Biochemist: The target is from Escherichia coli N-acetylmuramic acid 6-phosphate etherase: MWSPTNEKLHVRQVNIVKNATGCNAEQAEAALIACERNCKTAIVMVLKNLDAAEAKKRLDQHGGFIRQVLDKE

The starting binder is a nanobody: QVKLEESGGGLVQAGGSLRLSCAASGSTALINSMGWFRQAPGKEREFVADINFVGERTYYADSVKGRFTIYRDNYKNTVYLQMNSLKPEDTAVYYCNAKVVGSSKDYWGQGTQVTVSS

A model of the two together, with the target as the first chain:
């Protein structure tokens, strides 16, 4: 359901992923859609070339800390 | 969908060079990385090189590091593999691979044969 609040949230999420990864807006949106708009998962998907399930699994294995996923996996 | 078309394979003497090309078409804006795998007769497909489109970071298998260079054309959705100092053990079918953001499935080309004679 659309609302001004949801639109602002979606724009912020795209910007978070773009700023953390350097990807374009289309890539950020595709990652967010695939992972139910979880920004940490989307960032890992882009940086490690993983699908949403694998990105989430790796984050869960490292306590939700993106840096640990990037450094150890 | 993404379609991948390889070219540039062929027969070359040991110590020689070849450049492979992979052109992507279709929904290319979502491509996150492109790369190369190879398969020699009787062996499993193995990783050769990859370039991540975010930051253009490159990765190489140990067996080709220092001899092969992967790079991207800024004006086309095309990735190249420059293969130098080729050895007979580099003989294989080389497959282009692409990963698209949000997809769990890789895209593959049909492959191009590289044959290195001694």
């Amino acid at each position: 359901m659309w609302s001004p609040t949801n639109e602002k949230l979606h724009v912020r999420q795209v910007n978070i992923v773009k700023n953390a990864t350097g990807c374009n807006a289309e890539q950020a949106e595709a990652a967010l859609i695939a992972c139910e708009r979880n920004c940490k998962t989307a960032i890992v998907m882009v940086l490690k070339n993983l699908d949403a399930a694998e990105a989430k699994k790796r984050l869960d294995q490292h306590g939700g800390f993106i840096r640990q996923v990037l450094d150890k996996e | 969908q993404v379609k991948l078309e390889e070219s540039g394979g062929g027969l070359v003497q040991a110590g020689g060079s070849l450049r492979l090309s992979c052109a992507a078409s279709g929904s290319t804006a979502l491509i996150n990385s492109m790369g190369w795998f190879r398969q020699a007769p009787g062996k499993e497909r193995e990783f050769v090189a990859d370039i991540n489109f975010v930051g253009e970071r490159t990765y190489y298998a140990d067996s080709v590091k220092g001899r092969f260079t992967i790079y991207r054309d800024n004006y086309k959705n095309t990735v190249y593999l420059q293969m130098n100092s080729l050895k007979p053990e580099d003989t294989a079918v080389y497959y282009c691979n692409a990963k698209v953001v949000g997809s769990s499935k890789d895209y593959w080309g049909q492959g191009t044969q590289v044959t290195v004679s001694s």

How does it sit?

Structural biologist: All structures and outcomes here are computed predictions, not measurements. Numbering runs sequentially along each chain, without an antibody scheme.

In CDR1, Leu30 rests on target Glu26 and Ala30, and the Ile31 backbone hydrogen-bonds to target Gln27. Binder Asn32 and Ser33 hydrogen-bond to target Asn49, and Asn32 also to the target's Val46 backbone. In CDR2, Val54 covers target Thr21, Cys23 and Val46. In CDR3, Lys99 meets target Asn49, Val101 target Gln27, Ala30 and Ala31, and Ser104 target Asp51.

Biochemist: Gly102 in CDR3 grazes target Ala30, Ala34 and Met45. Tell me if G102F compromises binding.

Structural biologist: Yes, predicted binding is weaker, and no reliable pose emerges. There may be no room for a ring. The starting design stays.

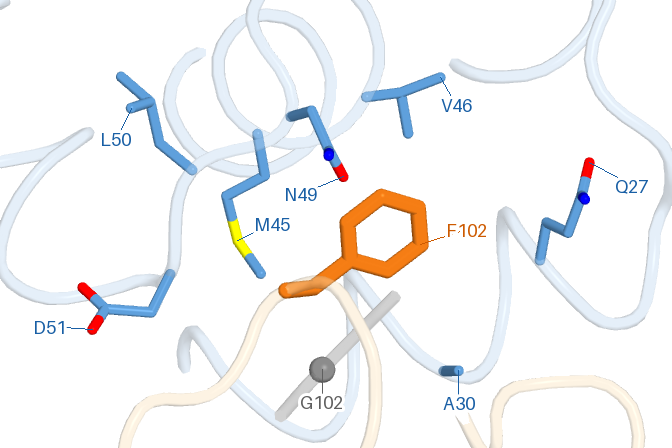
G102F near target Ala30 and Met45, with the old side chain gray, the new one orange and target residues blue. Here and below, any dashes link polar atoms that lie close in one sampled model; the discussion ignores those that don't recur across predictions.

Biochemist: Asn52 in CDR2 brushes target Val46, Leu47 and Asn49, while binder Val101 lies on target Gln27, Ala30 and Ala31. Is N52S/V101L a gain-of-affinity change?

Structural biologist: Yes, predicted affinity improves, and both mutations carry forward. Ser52 hydrogen-bonds to target Asn49, and Leu101 contacts target Gln27 and Val46. Binder Asn32 gains a bond to the target's Met45 backbone, though CDR1 loses those to Gln27 and Asn49. Neither mutation can be credited alone.

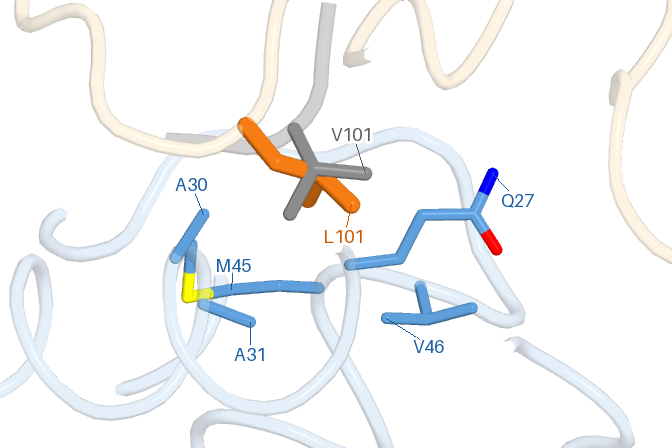
V101L with target Gln27, Ala30 and Val46.

Biochemist: Does S52R, replacing that serine bonded to target Asn49, improve affinity?

Structural biologist: Yes, modelled affinity rises greatly, making this the best design so far. Arg52 lies against target Asn49, and binder Asn32 and Ser33 regain their bonds to it. Arginine may support that network where serine competed with it.

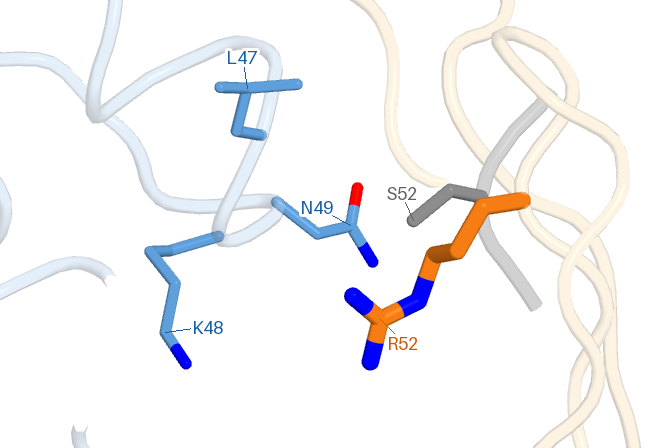
S52R with target Leu47, Lys48 and Asn49.

Biochemist: Ala29 in CDR1 skims target Glu26 and Gln27, and binder Arg52 leans on target Asn49. Could A29S/R52K boost binding?

Structural biologist: No, predicted binding falls sharply. Without a dependable pose, I cannot say which mutation is responsible.

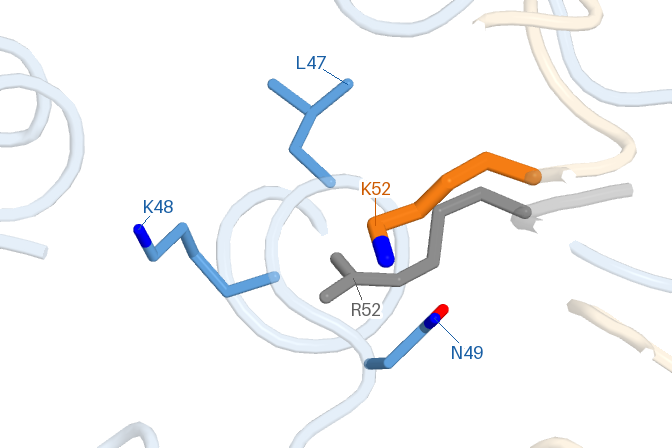
R52K with target Leu47, Lys48 and Asn49.

Biochemist: In CDR2, Asp50 grazes target Asn49 and Arg57 has no steady partner. Binder Leu101 contacts target Gln27 and Val46. Tell me if D50H/R57F/L101T compromises binding.

Structural biologist: Yes, severely in the prediction, with no trustworthy pose. Losing leucine's nonpolar surface could matter, as could either charge change.

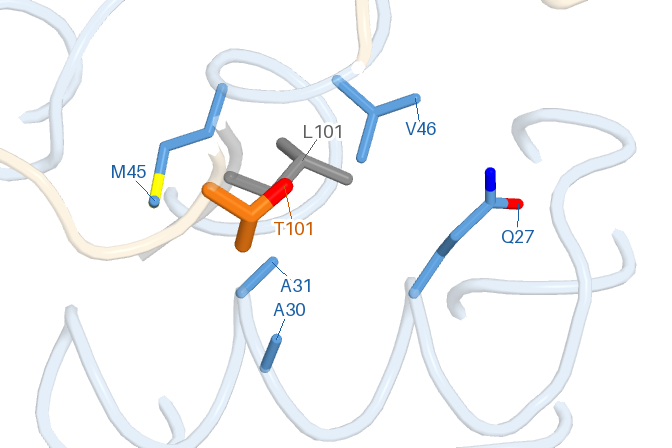
L101T, laid onto the earlier design's pose, near target Gln27 and Val46.

Biochemist: Binder Arg52 meets target Asn49, and Ser103 in CDR3 just reaches target Asp51. Does R52N/S103W gain affinity?

Structural biologist: No, computed affinity is much lower. Asn52 bonds to target Asn49 and the Val46 backbone, but binder Ser33 loses its bond, and Trp103 stays marginal. New hydrogen bonds may simply displace useful ones.

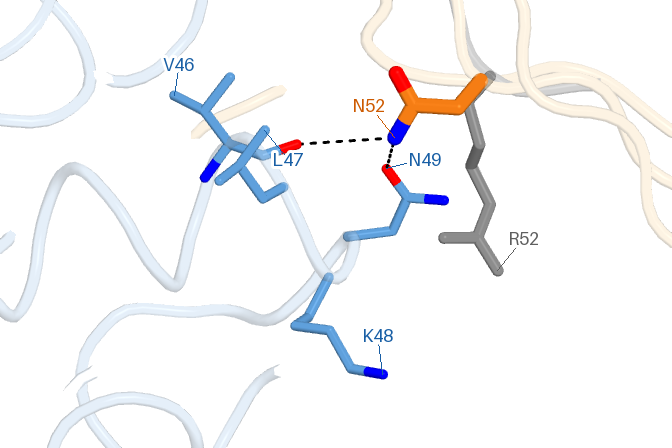
R52N with target Val46 and Asn49.

Biochemist: Would R52K/S104D, changing the residues against target Asn49 and Asp51, improve affinity?

Structural biologist: No, predicted affinity drops steeply, and the pose is uncertain. Binder Asp104 might repel target Asp51, though its effect isn't isolated.

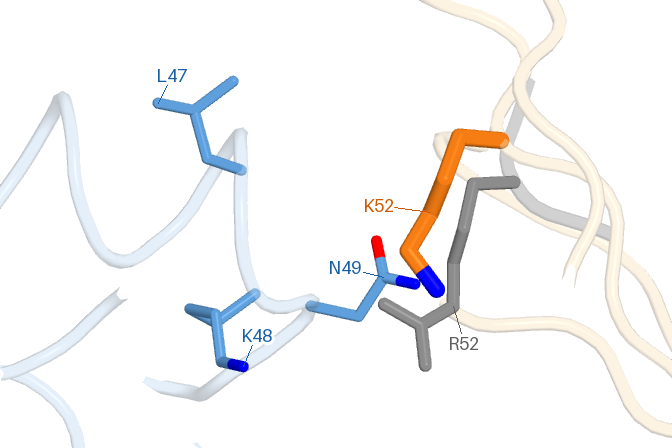
R52K beside target Leu47, Lys48 and Asn49.

Biochemist: Binder Ala29 skims target Glu26 and Gln27, Asn32 bonds to target Val46 and Asn49, and Asp50 grazes that Asn49. Could A29L/N32Y/D50N boost binding?

Structural biologist: No, modelled binding is far weaker, with no settled placement. Tyrosine may be too large to reproduce asparagine's bonds, but the other mutations could contribute.

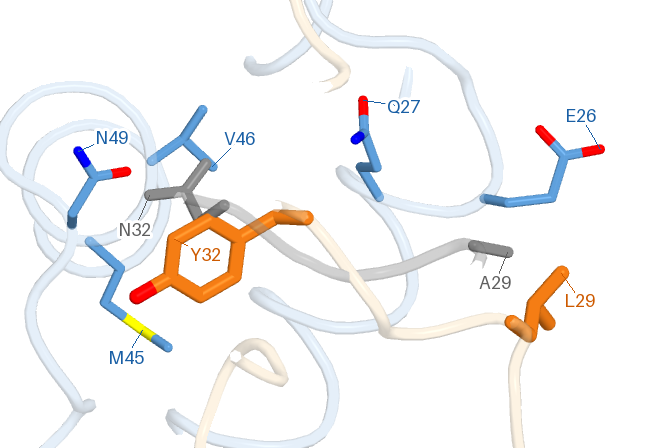
N32Y and A29L with target Glu26, Gln27, Val46 and Asn49.

Biochemist: Gly55 in CDR2 and Lys105 in CDR3 lack steady contacts, while binder Leu101 touches target Gln27 and Val46. Tell me if G55R/L101I/K105R compromises binding.

Structural biologist: It doesn't; predicted binding strengthens, and this becomes the best design so far. Arg55 hydrogen-bonds to the target backbone at Ala20 and Thr21 and lies against Leu47. Ile101 covers target Gln27, Ala30 and Ala31, while Arg105 finds no steady partner. Arginine suits the exposed carbonyls at a helix end, but the gain could be shared.

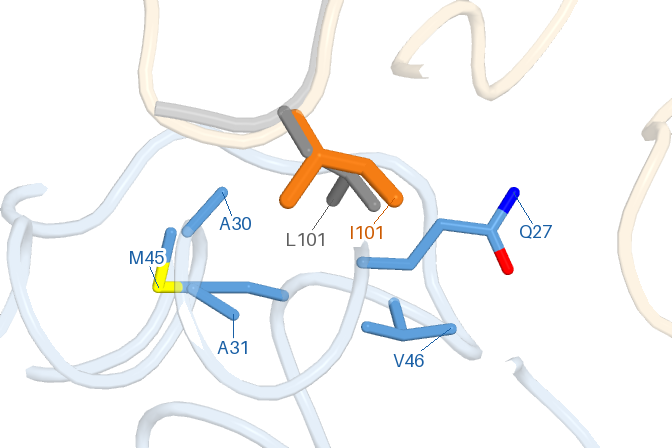
L101I with target Gln27, Ala30 and Ala31.

Biochemist: Thr28 in CDR1 has no stable contact, binder Val54 covers target Thr21, Cys23 and Val46, and binder Ser104 meets target Asp51. Is T28I/V54F/S104N a gain-of-affinity variant?

Structural biologist: No, expected affinity falls greatly. Ile28 stays free and Asn104 still meets target Asp51. Phe54 trades target Thr21 for Gln27, and binder Arg55 loses its Thr21 bond, suggesting that the ring crowds this patch.

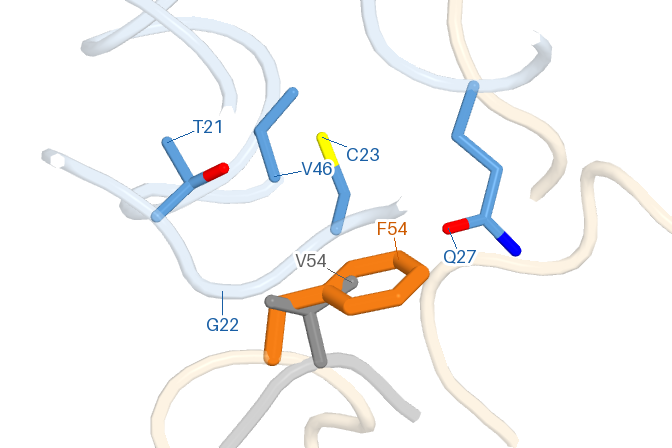
V54F with target Thr21, Cys23, Gln27 and Val46.

Biochemist: Does R52K alone, at the contact with target Asn49, improve affinity?

Structural biologist: No, predicted affinity drops sharply. Lys52 still touches target Asn49, while binder Val54 loses target Cys23. Positive charge seems insufficient, so arginine's flat guanidinium group may matter.

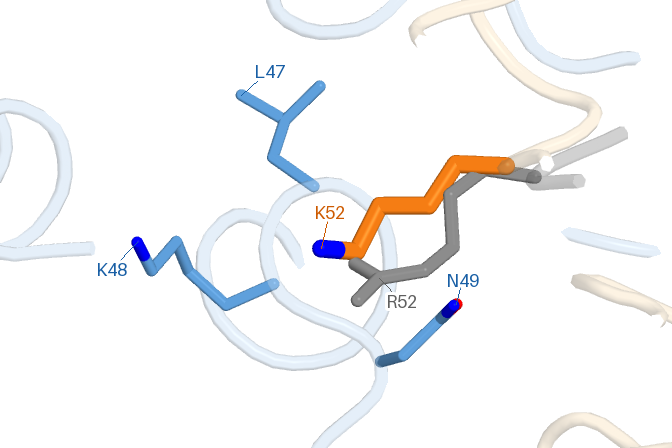
R52K near target Leu47, Lys48 and Asn49.

Biochemist: Binder Leu30 spans target Glu26, Gln27 and Ala30, and binder Ser33 bonds to target Asn49. Could L30V/S33G boost binding?

Structural biologist: No, computed binding is much weaker. Val30 reaches only target Glu26, and Gly33 loses contact. New CDR1 backbone bonds to target Asn24 and Gln27 apparently cannot compensate for the shortened side chains.

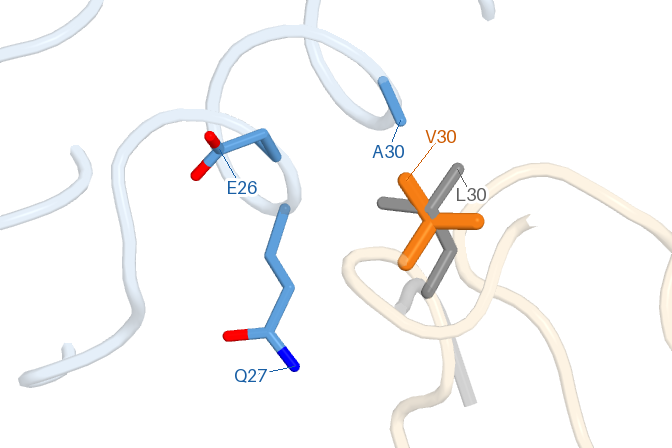
L30V with target Glu26, Gln27 and Ala30.

Biochemist: Tell me if R52M, replacing the arginine against target Asn49, compromises binding.

Structural biologist: Yes, predicted binding weakens, though less than with lysine. Met52 contacts target Leu47 and Asn49, so nonpolar packing alone probably cannot replace arginine.

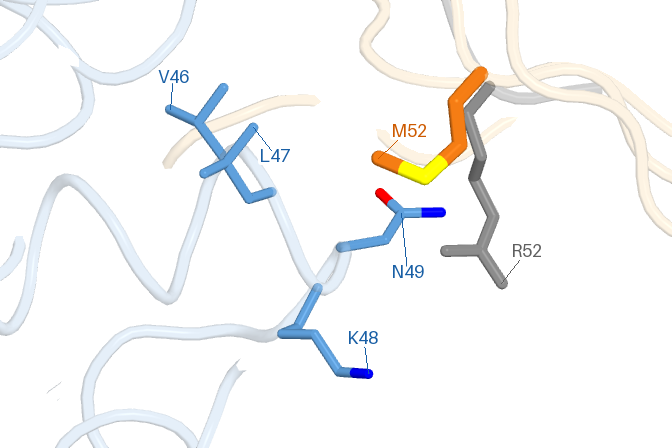
R52M with target Leu47 and Asn49.

Biochemist: Binder Leu30 rests on the target helix around Gln27, and binder Asn32 bonds to target Val46 and Asn49. Does L30P/N32I gain affinity?

Structural biologist: No, modelled affinity is far lower, without a credible pose. Proline may distort CDR1, and isoleucine's side chain cannot hydrogen-bond.

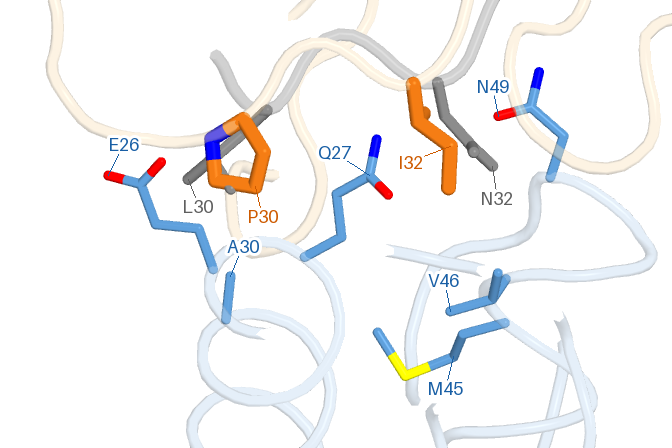
L30P and N32I with target Glu26, Ala30, Val46 and Asn49.

Biochemist: Binder Ser33 bonds to target Asn49, and Ile101 covers target Gln27, Ala30 and Ala31. Would S33G/I101P improve affinity?

Structural biologist: No, predicted affinity drops greatly, and placement is unreliable. Removing the hydroxyl, constraining CDR3, or both could be responsible.

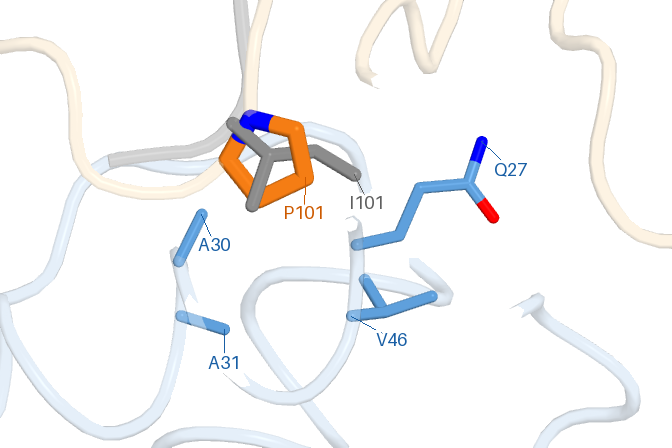
I101P with target Gln27, Ala30 and Ala31.

Biochemist: Binder Asn32 bonds to target Val46 and Asn49, Arg55 bonds to target Ala20 and Thr21, and Ile101 rests around target Ala30. Could N32Q/R55L/I101F boost binding?

Structural biologist: No, expected binding falls steeply. Gln32 keeps target Asn49 but switches its backbone partner to Met45. Leu55 only grazes the target, Phe101 shifts toward target Val46, and binder Ser104 leaves target Asp51. Losing arginine's bonds plausibly contributes.

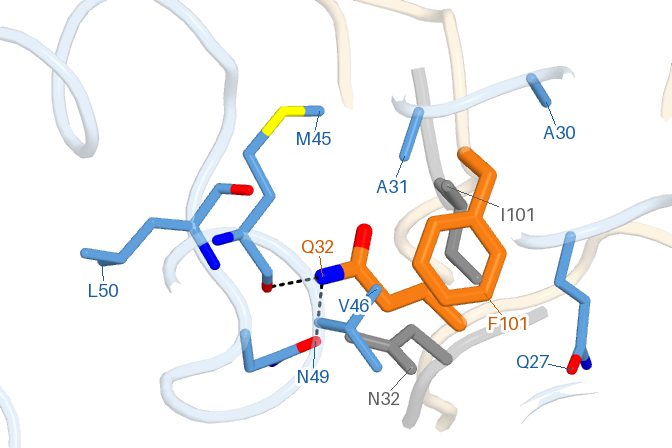
I101F and N32Q with target Gln27, Met45, Val46 and Asn49.

Biochemist: Tell me if R52G, removing the side chain against target Asn49, compromises binding.

Structural biologist: Yes, predicted binding declines, and Gly52 makes no lasting contact. The contacts don't explain why this costs less than lysine.

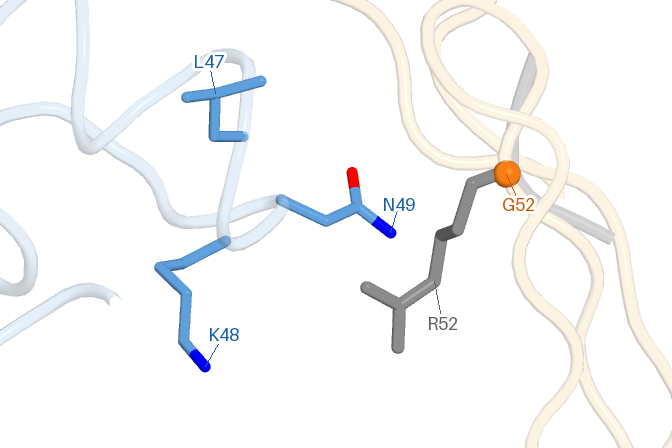
R52G with target Leu47, Lys48 and Asn49.

Biochemist: Which design is best overall?

Structural biologist: The one carrying N52R/G55R/V101I/K105R, predicted to bind far better than the start: QVKLEESGGGLVQAGGSLRLSCAASGSTALINSMGWFRQAPGKEREFVADIRFVRERTYYADSVKGRFTIYRDNYKNTVYLQMNSLKPEDTAVYYCNAKVIGSSRDYWGQGTQVTVSS

Its interface is confidently modelled and includes a salt bridge from binder Arg57 to target Glu73.

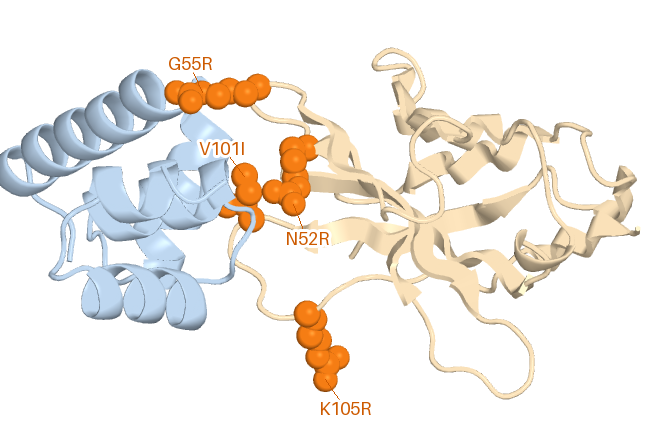
The final complex, with the target pale blue, the binder pale orange and side chains differing from the start as orange spheres.

Biochemist: What does this target want from a binder?

Structural biologist: The predictions favor surrounding target Asn49 with small hydrogen-bonding side chains, binder Asn32 and Ser33, and long ones, Arg52 and Lys99. Arg52 has the clearest support, since serine, lysine, methionine and glycine each fare worse with nothing else changed.

They also favor aliphatic binder residues, Leu30, Val54 and Ile101, against the target's helices, Arg55 reaching the target backbone at Ala20 and Thr21, and a small, neutral Ser104 beside target Asp51. Those preferences rest on combined mutations and are less certain. The predictions argue against aromatic rings at binder positions 32, 54, 101 and 102, proline at 30 or 101, and even a conservative lysine at 52.